The target is a DUF2789 domain-containing protein from Oceanospirillaceae, possibly a single domain of it: MLYYDTEMQQLFKQLGLNDDPDSIDDFIEQNKIYTHELHIADAPCWSKSQSDFLRESIYYDSKWSDSIDELDIILRN

The starting binder is a nanobody of 115 residues: QVQLVESGGALVQPGGSLRLSCAASGFTFSIVNTRWYRQAPGKEREWVAGMRGRSGRISYEDSVKGRFTISRDDARNTVYLQMNSLKPEDTAVYYCNVLGLYEYWGQGTQVTVSS

In silico complex, binder last:
Amino acid sequence: MLYYDTEMQQLFKQLGLNDDPDSIDDFIEQNKIYTHELHIADAPCWSKSQSDFLRESIYYDSKWSDSIDELDIILRN
Amino acid sequence: QVQLVESGGALVQPGGSLRLSCAASGFTFSIVNTRWYRQAPGKEREWVAGMRGRSGRISYEDSVKGRFTISRDDARNTVYLQMNSLKPEDTAVYYCNVLGLYEYWGQGTQVTVSS
């Protein structure tokens, strides 16, 4: 069971996902990205609106960009 | 056209040092998140270090903390990985990776640590 900081929990809440540590752990285990060239926003686990949020947040370097980068790293580990 | 080109991989003795370079064309590193990954034979590709374009925040995988340093030279549009106190378990192909509007990977550079 991994510890997640407040910023990661806030990202999950923003995505409309359960943000408790156990739920974040479950999401990560269920949605690992094994295709190196796949952009995080194009992963199959996202709805259209979640995907758009992720891509736009990275593109505009929003306040979410740091947490999304961390999530991308975790999902590919 | 976007390109990432890694260089600097070599054969070194245990305890030695190397500096890897990742030169970019078609974008600037200051607007993307940059990472180094590595892949040893028969293993999964693993994250090693990262640098955030916006914040400049730097982070390292635990096994390389204190030995590896990521840095950026904006004038040359190049990211570096300084690797000190190299160990045989650091042997891998090292990849430069960026996350921005798109995700790009370099072709990799081989680092071999052996006596």

The site includes the target's loop from His36 to His39, its loop residue Asp61, and helical residues such as Arg55, Ile58, Tyr59, Ser65, Asp66, Asp69, Asp72, Ile73 and Arg76. Numbering runs sequentially along each chain, without an antibody scheme. Mutated residues always belong to the binder, and the partners they touch belong to the target. All structures and effects on binding here are computed, and none has been tested in the laboratory.

## R35S and L101V

Arg35 in CDR1 forms salt bridges with Asp69 and Asp72 and leans on Ile73. Leu101 in CDR3 rests against Tyr59, while its backbone hydrogen-bonds to His39 and Arg55. If we make R35S and L101V, do we lose affinity?

Yes, predicted affinity falls, and the mutant has no reliable placement on the target. Serine lacks arginine's charge and reach, and valine is shorter than leucine, so either could be responsible.

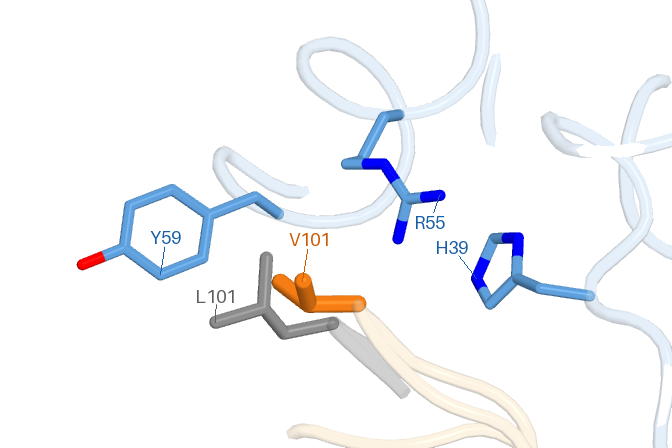
L101V overlaid on the earlier pose near target His39, Arg55 and Tyr59, with the old side chain gray, the new one orange and target residues blue. Only one of the repeated predictions is pictured each time, with dashes for its possible hydrogen bonds; the text goes by what most predictions agree on, which may be fewer bonds.

## R35N and R54N

The starting design remains the best design so far. Its Arg35 pairs with Asp69 and Asp72, and Arg54 in CDR2 touches Asp61 and hydrogen-bonds to the Ser62 backbone. Which way do R35N and R54N shift affinity?

Downward; affinity likely drops, and the binding arrangement becomes uncertain. Removing positive charge beside target aspartates may be the cause, though the mutations cannot be judged separately.

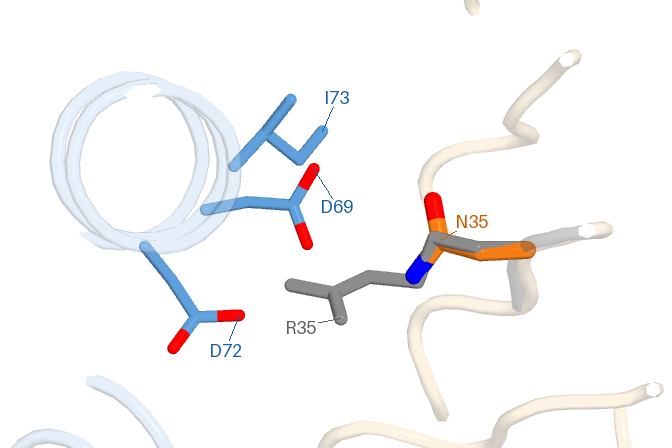
R35N overlaid on the earlier pose, with target Asp69, Asp72 and Ile73.

## R52E

Arg52 in CDR2 lies against Asp66, hydrogen-bonds to its backbone and forms a salt bridge with Asp69. Does R52E weaken the interaction?

Yes, it is predicted to, and no convincing complex emerges. Glutamate probably brings repulsion from these aspartates where arginine offered attraction.

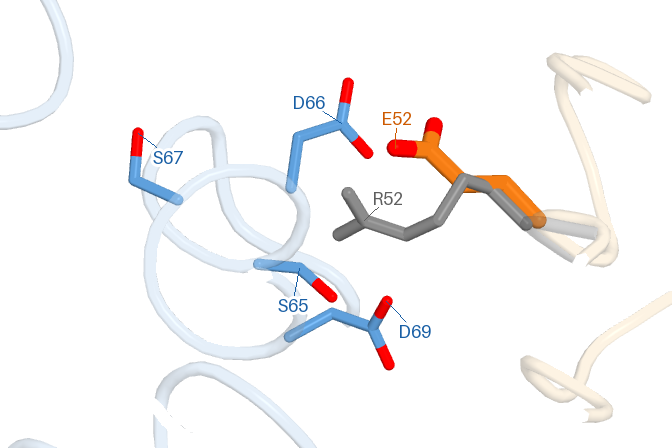
R52E overlaid on the earlier pose, with target Ser65, Asp66 and Asp69.

## L99K and Y102F

In CDR3, Leu99 nestles against His39, Ile58 and Asp72, while Tyr102 only grazes His39. Should we worry that L99K and Y102F might wreck binding?

Yes, binding is predicted to worsen, with no dependable pose. Lysine may fit poorly beside the nonpolar Ile58, but the loss of Tyr102's hydroxyl could also matter.

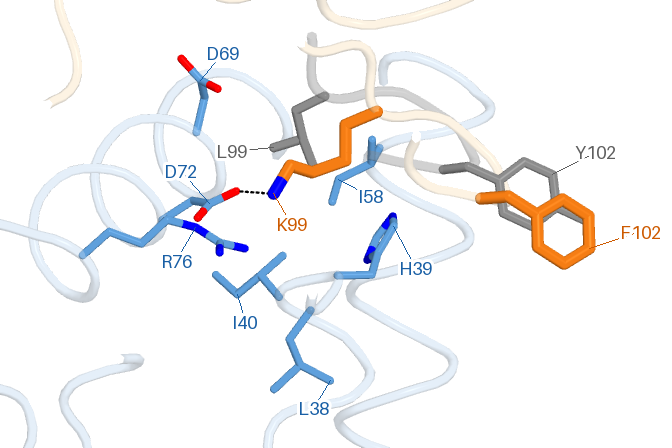
L99K and Y102F, with target His39, Ile58 and Asp72.

## F29L and N33D

In CDR1, Phe29 has no lasting contact with the target, whereas Asn33 touches and hydrogen-bonds to Asp69. Do we lose affinity if we make F29L and N33D?

Yes, computed affinity falls, and the binder's position is unresolved. Aspartate would put a negative charge next to Asp69, a plausible penalty, although F29L might also affect the loop.

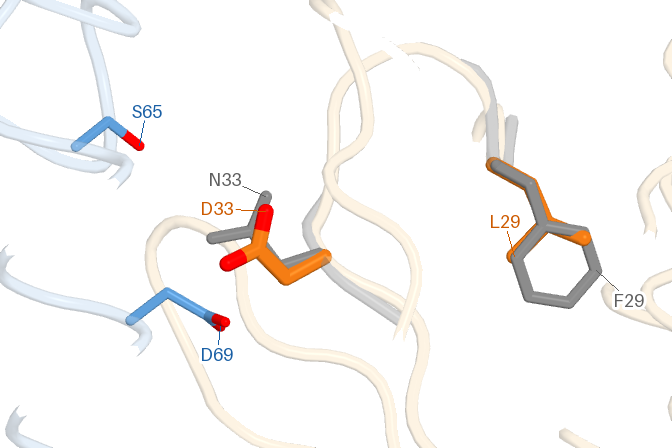
N33D and F29L overlaid on the earlier pose, with target Ser65 and Asp69.

## R52K

Arg52 holds the Asp66 backbone and pairs its charge with Asp69. In which direction does R52K move affinity?

Neither; affinity is likely about unchanged. Lys52 forms salt bridges with Asp66 and Asp69, hydrogen-bonds to Ser65 and touches Asp61. Elsewhere, the binder's Arg57 gains a salt bridge with Asp66, but its Asn33 and Arg35 lose their hold on Asp69. Keeping the positive charge seems to allow a roughly even trade. The mutation is not carried forward.

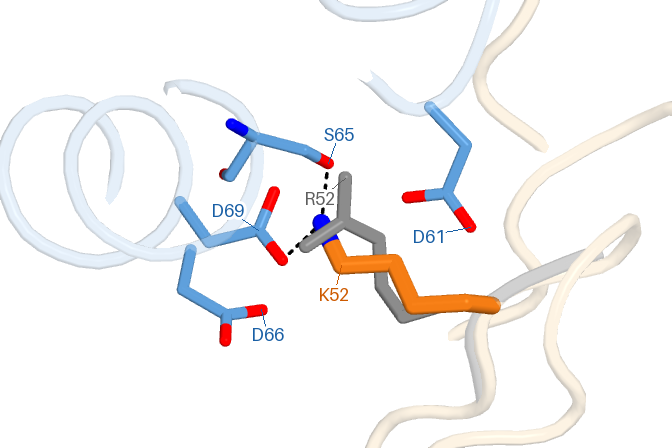
R52K with the old binder overlaid on the new pose, showing target Asp61, Ser65, Asp66 and Asp69.

## R35Y

Arg35 reaches Asp69, Asp72 and Ile73. Does R35Y loosen the binder's grip?

Yes, the modeled interaction weakens, and no trustworthy pose is found. With only this position changed, the result suggests that a bulky side chain cannot stand in for arginine's salt bridges.

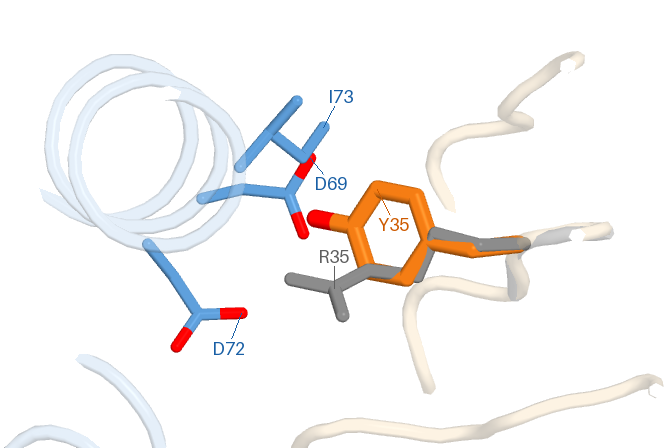
R35Y overlaid on the earlier pose, with target Asp69, Asp72 and Ile73.

## R35G

Arg35 offers charge to Asp69 and Asp72 and a contact surface to Ile73. Is R35G cause for concern?

Yes, binding is expected to suffer, and the mutant's placement is doubtful. Glycine has no side chain to supply either feature. Since large and small neutral replacements both fare worse, charge looks like the common loss.

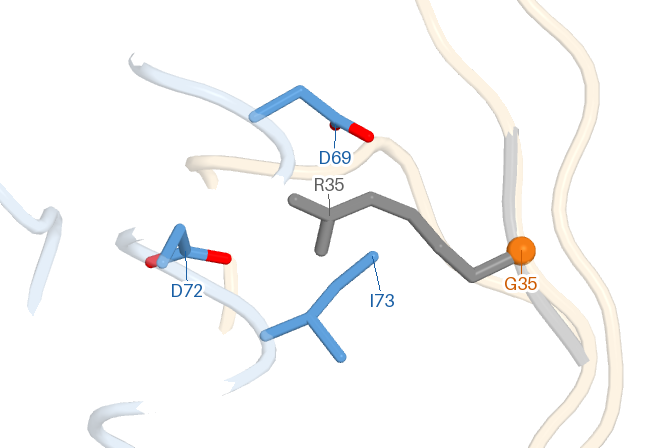
R35G overlaid on the earlier pose, with target Asp69, Asp72 and Ile73.

## R52P and R57K

Arg52 engages Asp66 and Asp69, while Arg57, also in CDR2, just brushes Glu7. If we make R52P and R57K, does affinity suffer?

Yes, predicted affinity falls, without a settled binding mode. Proline removes a charge and restricts the backbone, making it the likelier cause, but R57K is not tested alone.

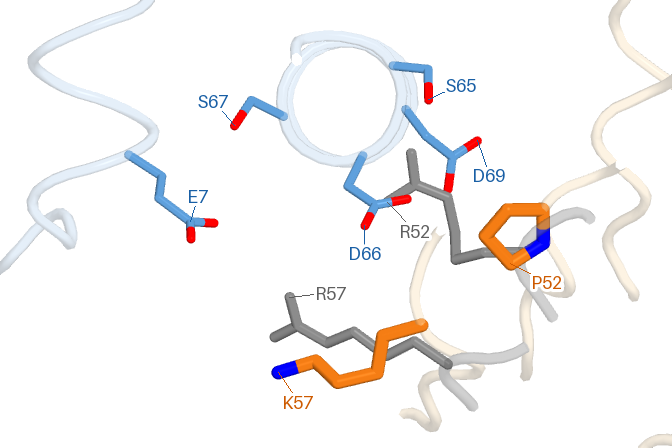
R52P and R57K, with target Glu7, Asp66 and Asp69.

## R35P and L101Q

Arg35 pairs with Asp69 and Asp72, and the Leu101 side chain meets Tyr59. Where do R35P and L101Q take affinity?

Downward; affinity likely drops, and the complex is poorly defined. Losing Arg35 could be enough, as the single mutants suggest, so this says little about glutamine at position 101.

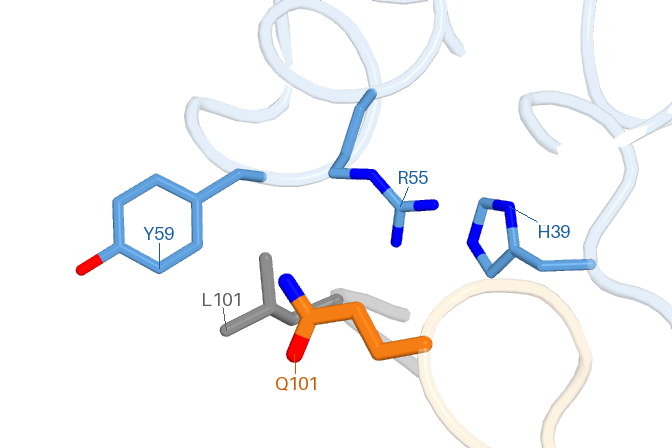
L101Q overlaid on the earlier pose, with target His39, Arg55 and Tyr59.

## N33D and G100F

Asn33 hydrogen-bonds to Asp69, and Gly100 in CDR3 uses its backbone to bond to His39. Do N33D and G100F weaken the interaction?

Yes, they are predicted to, leaving no credible pose. Aspartate may repel Asp69, and a phenyl ring may crowd a loop that runs close to the target. Their effects cannot be separated.

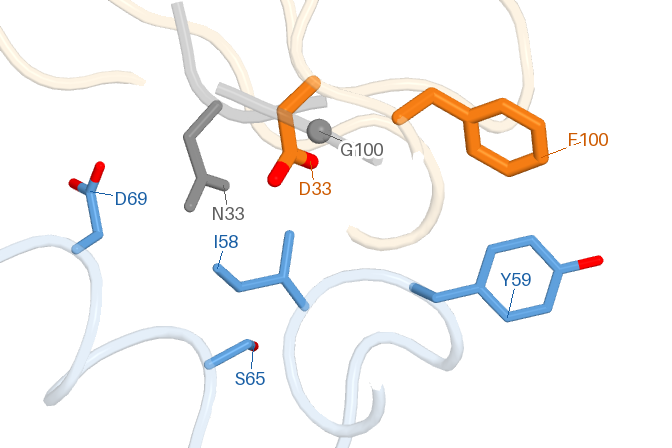
G100F and N33D, with target Ile58, Tyr59, Ser65 and Asp69.

## R52Y

Arg52 sits against Asp66 and makes a salt bridge with Asp69. Should R52Y make us nervous?

Yes, binding is predicted to worsen, and the docking is uncertain. Tyrosine can donate a hydrogen bond but lacks the positive charge that arginine and lysine share, which probably matters among these aspartates.

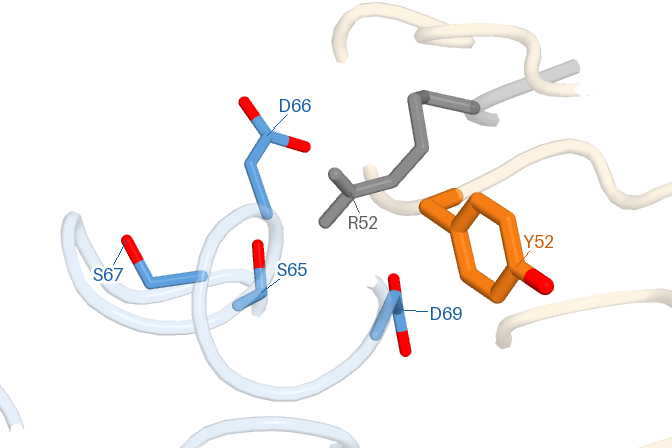
R52Y, with target Ser65, Asp66 and Asp69.

## R54L and G100P

Arg54 touches Asp61 and the Ser62 backbone, and the Gly100 backbone bonds to His39. If we make R54L and G100P, do we give up affinity?

Yes, modeled affinity falls, with no clear placement. Leucine's side chain cannot hydrogen-bond, while proline stiffens the loop and has no backbone NH. Either loss could explain the result.

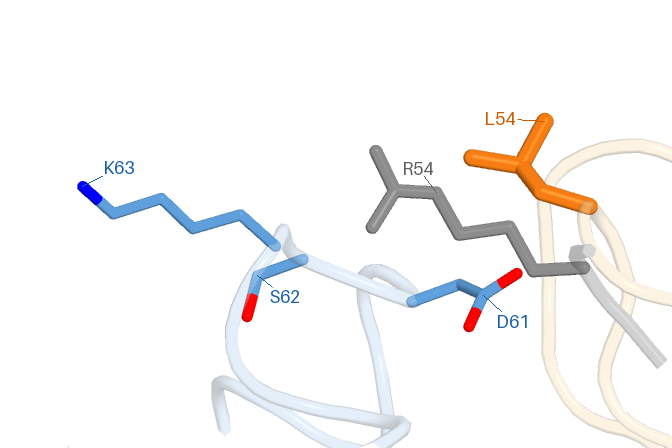
R54L, with target Asp61, Ser62 and Lys63.

## R52H

Arg52 extends to Asp66 and Asp69. Which way does R52H push affinity?

Downward; affinity likely drops, and the pose cannot be pinned down. Histidine is shorter and mostly uncharged at neutral pH. Of the replacements at this position, only lysine holds level, suggesting a need for a long, positive side chain.

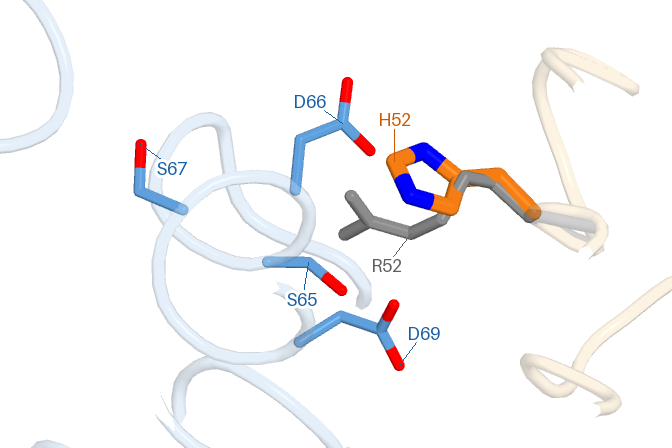
R52H overlaid on the earlier pose, with target Ser65, Asp66 and Asp69.

## S55Y

The binder's Ser55 in CDR2 makes only glancing contact with Asp66. Does S55Y weaken the interaction?

Yes, the predicted interaction is weaker, and no firm pose appears. So light a contact does not explain this, though a large ring might crowd the interface or disturb the loop.

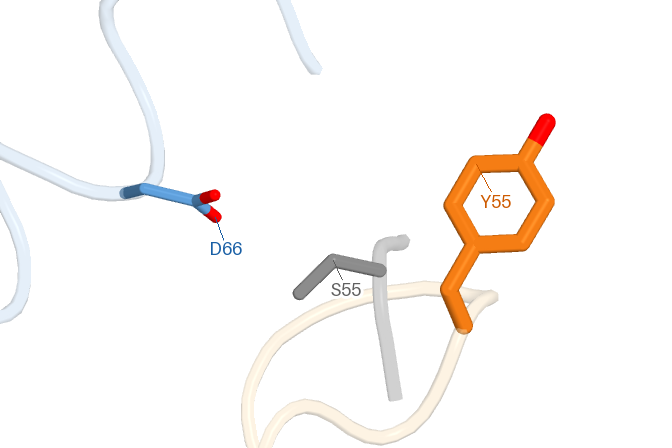
S55Y overlaid on the earlier pose, with target Asp66.

## L99E

Leu99 fits among His39, Ile58 and Asp72. Should we fear for binding with L99E?

Yes, it is expected to worsen, and the complex is unreliable. Glutamate probably gives up nonpolar contact with Ile58 while bringing a like charge toward Asp72.

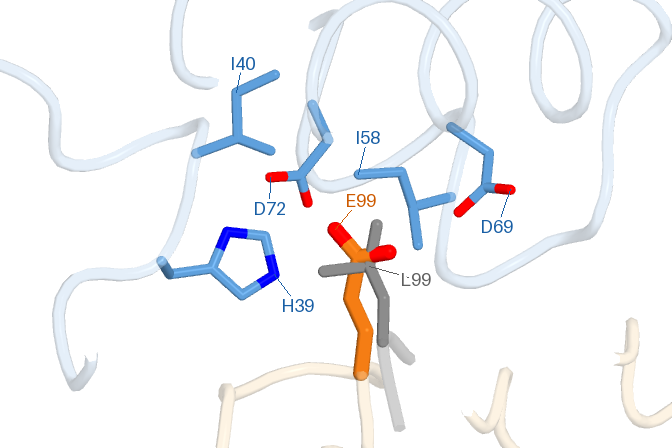
L99E, with target His39, Ile58 and Asp72.

## E103M

Glu103 in CDR3 forms a salt bridge with Arg76 and lies near the similarly charged Asp72. If we make E103M, do we lose affinity?

No, we gain a great deal of predicted affinity, and this mutant becomes the best design so far. Met103 lies against His39 and Arg76. Relief from repulsion by Asp72, together with this nonpolar contact, apparently outweighs the lost salt bridge. The gain comes even though the binder's Arg35 now sits near the target's positive Arg76.

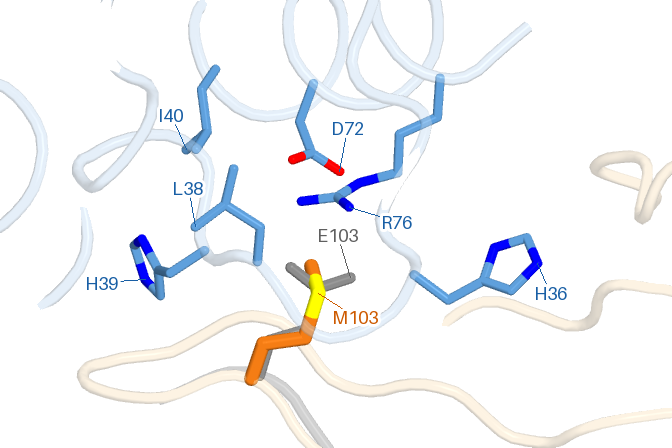
E103M, with target His39, Asp72 and Arg76.

## L99T

With Met103 in place, Leu99 still contacts His39, Ile58 and Asp72. In which direction does L99T shift affinity?

Downward; affinity likely drops sharply, so leucine stays. Thr99 reaches only His39. The binder's Asn33 also lets go of Asp69, and new contacts from Arg35 to Asp72 and from Met103 to Glu37 and Leu38 do not compensate. Threonine is probably too short and polar to fill leucine's place.

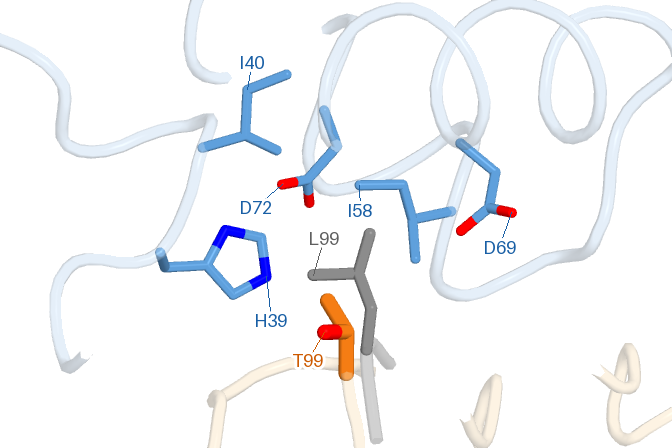
L99T, with target His39, Ile58 and Asp72.

## F29L and N33H

In the best design so far, Phe29 makes no steady target contact and Asn33 hydrogen-bonds to Asp69. Do F29L and N33H weaken the interaction?

No, it is predicted to tighten, and both mutations are kept. His33 hydrogen-bonds to the side chain and backbone of Ser65 and rests against Ser65 and Asp69. Leu29 still has no steady partner, while the binder's Arg57 gains a salt bridge with Glu7. Histidine's reach to Ser65, without a negative charge, is a plausible explanation, but neither mutation is tested alone.

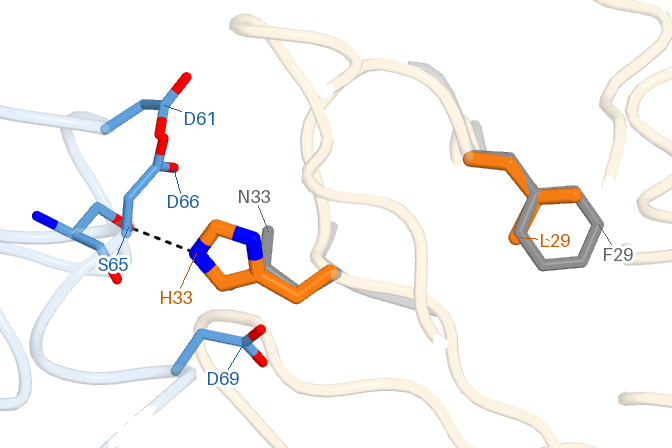
N33H and F29L, with target Ser65, Asp66 and Asp69.

## The resulting design

The best design overall carries F29L, N33H and E103M. It is predicted to bind far better than the starting design, with a confidently modeled interface.

Its sequence is: QVQLVESGGALVQPGGSLRLSCAASGFTLSIVHTRWYRQAPGKEREWVAGMRGRSGRISYEDSVKGRFTISRDDARNTVYLQMNSLKPEDTAVYYCNVLGLYMYWGQGTQVTVSS

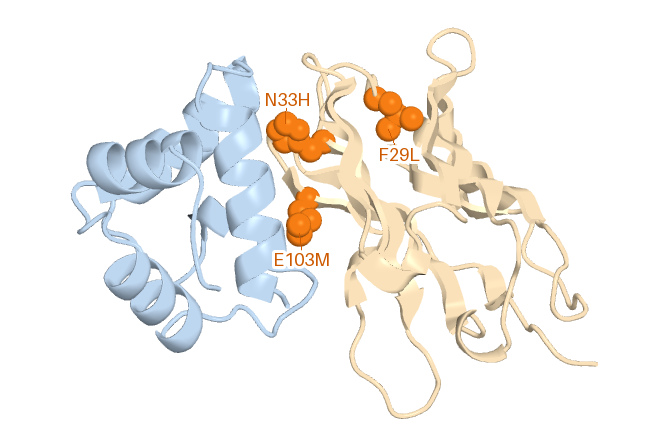
The whole final complex, with the target pale blue, the binder pale orange and the side chains that differ from the start as orange spheres.

## What does this target want from a binder?

The predictions favor long, positive side chains facing the target's acidic helix. In the final design, the binder's Arg35 pairs with Asp69 and Asp72, and its Arg52 with Asp69 and Glu70. Lysine performs about as well at position 52 in the starting design. The binder's Arg54 and Arg57 add salt bridges to Asp61 and Glu7, though their individual value is untested.

In CDR3, the predictions favor nonpolar side chains: Leu99 against the target's His39 and Ile58, and Met103 against its Arg76. Gly100 and Leu101 supply backbone hydrogen bonds to His39 and are changed only in pairs with other mutations. In CDR1, His33 alongside Leu29 is favored, with the histidine bonding to the target's Ser65. The framework, never mutated here, contributes Trp47 against the target's Ile73, and Arg45 and Trp105 against its His36.

The predictions argue against removing the positive charge at binder positions 35 or 52, shortening or charging position 99, and putting tyrosine at position 55. They also disfavor acidic side chains near the target's aspartates, even one like Glu103 that makes a salt bridge of its own.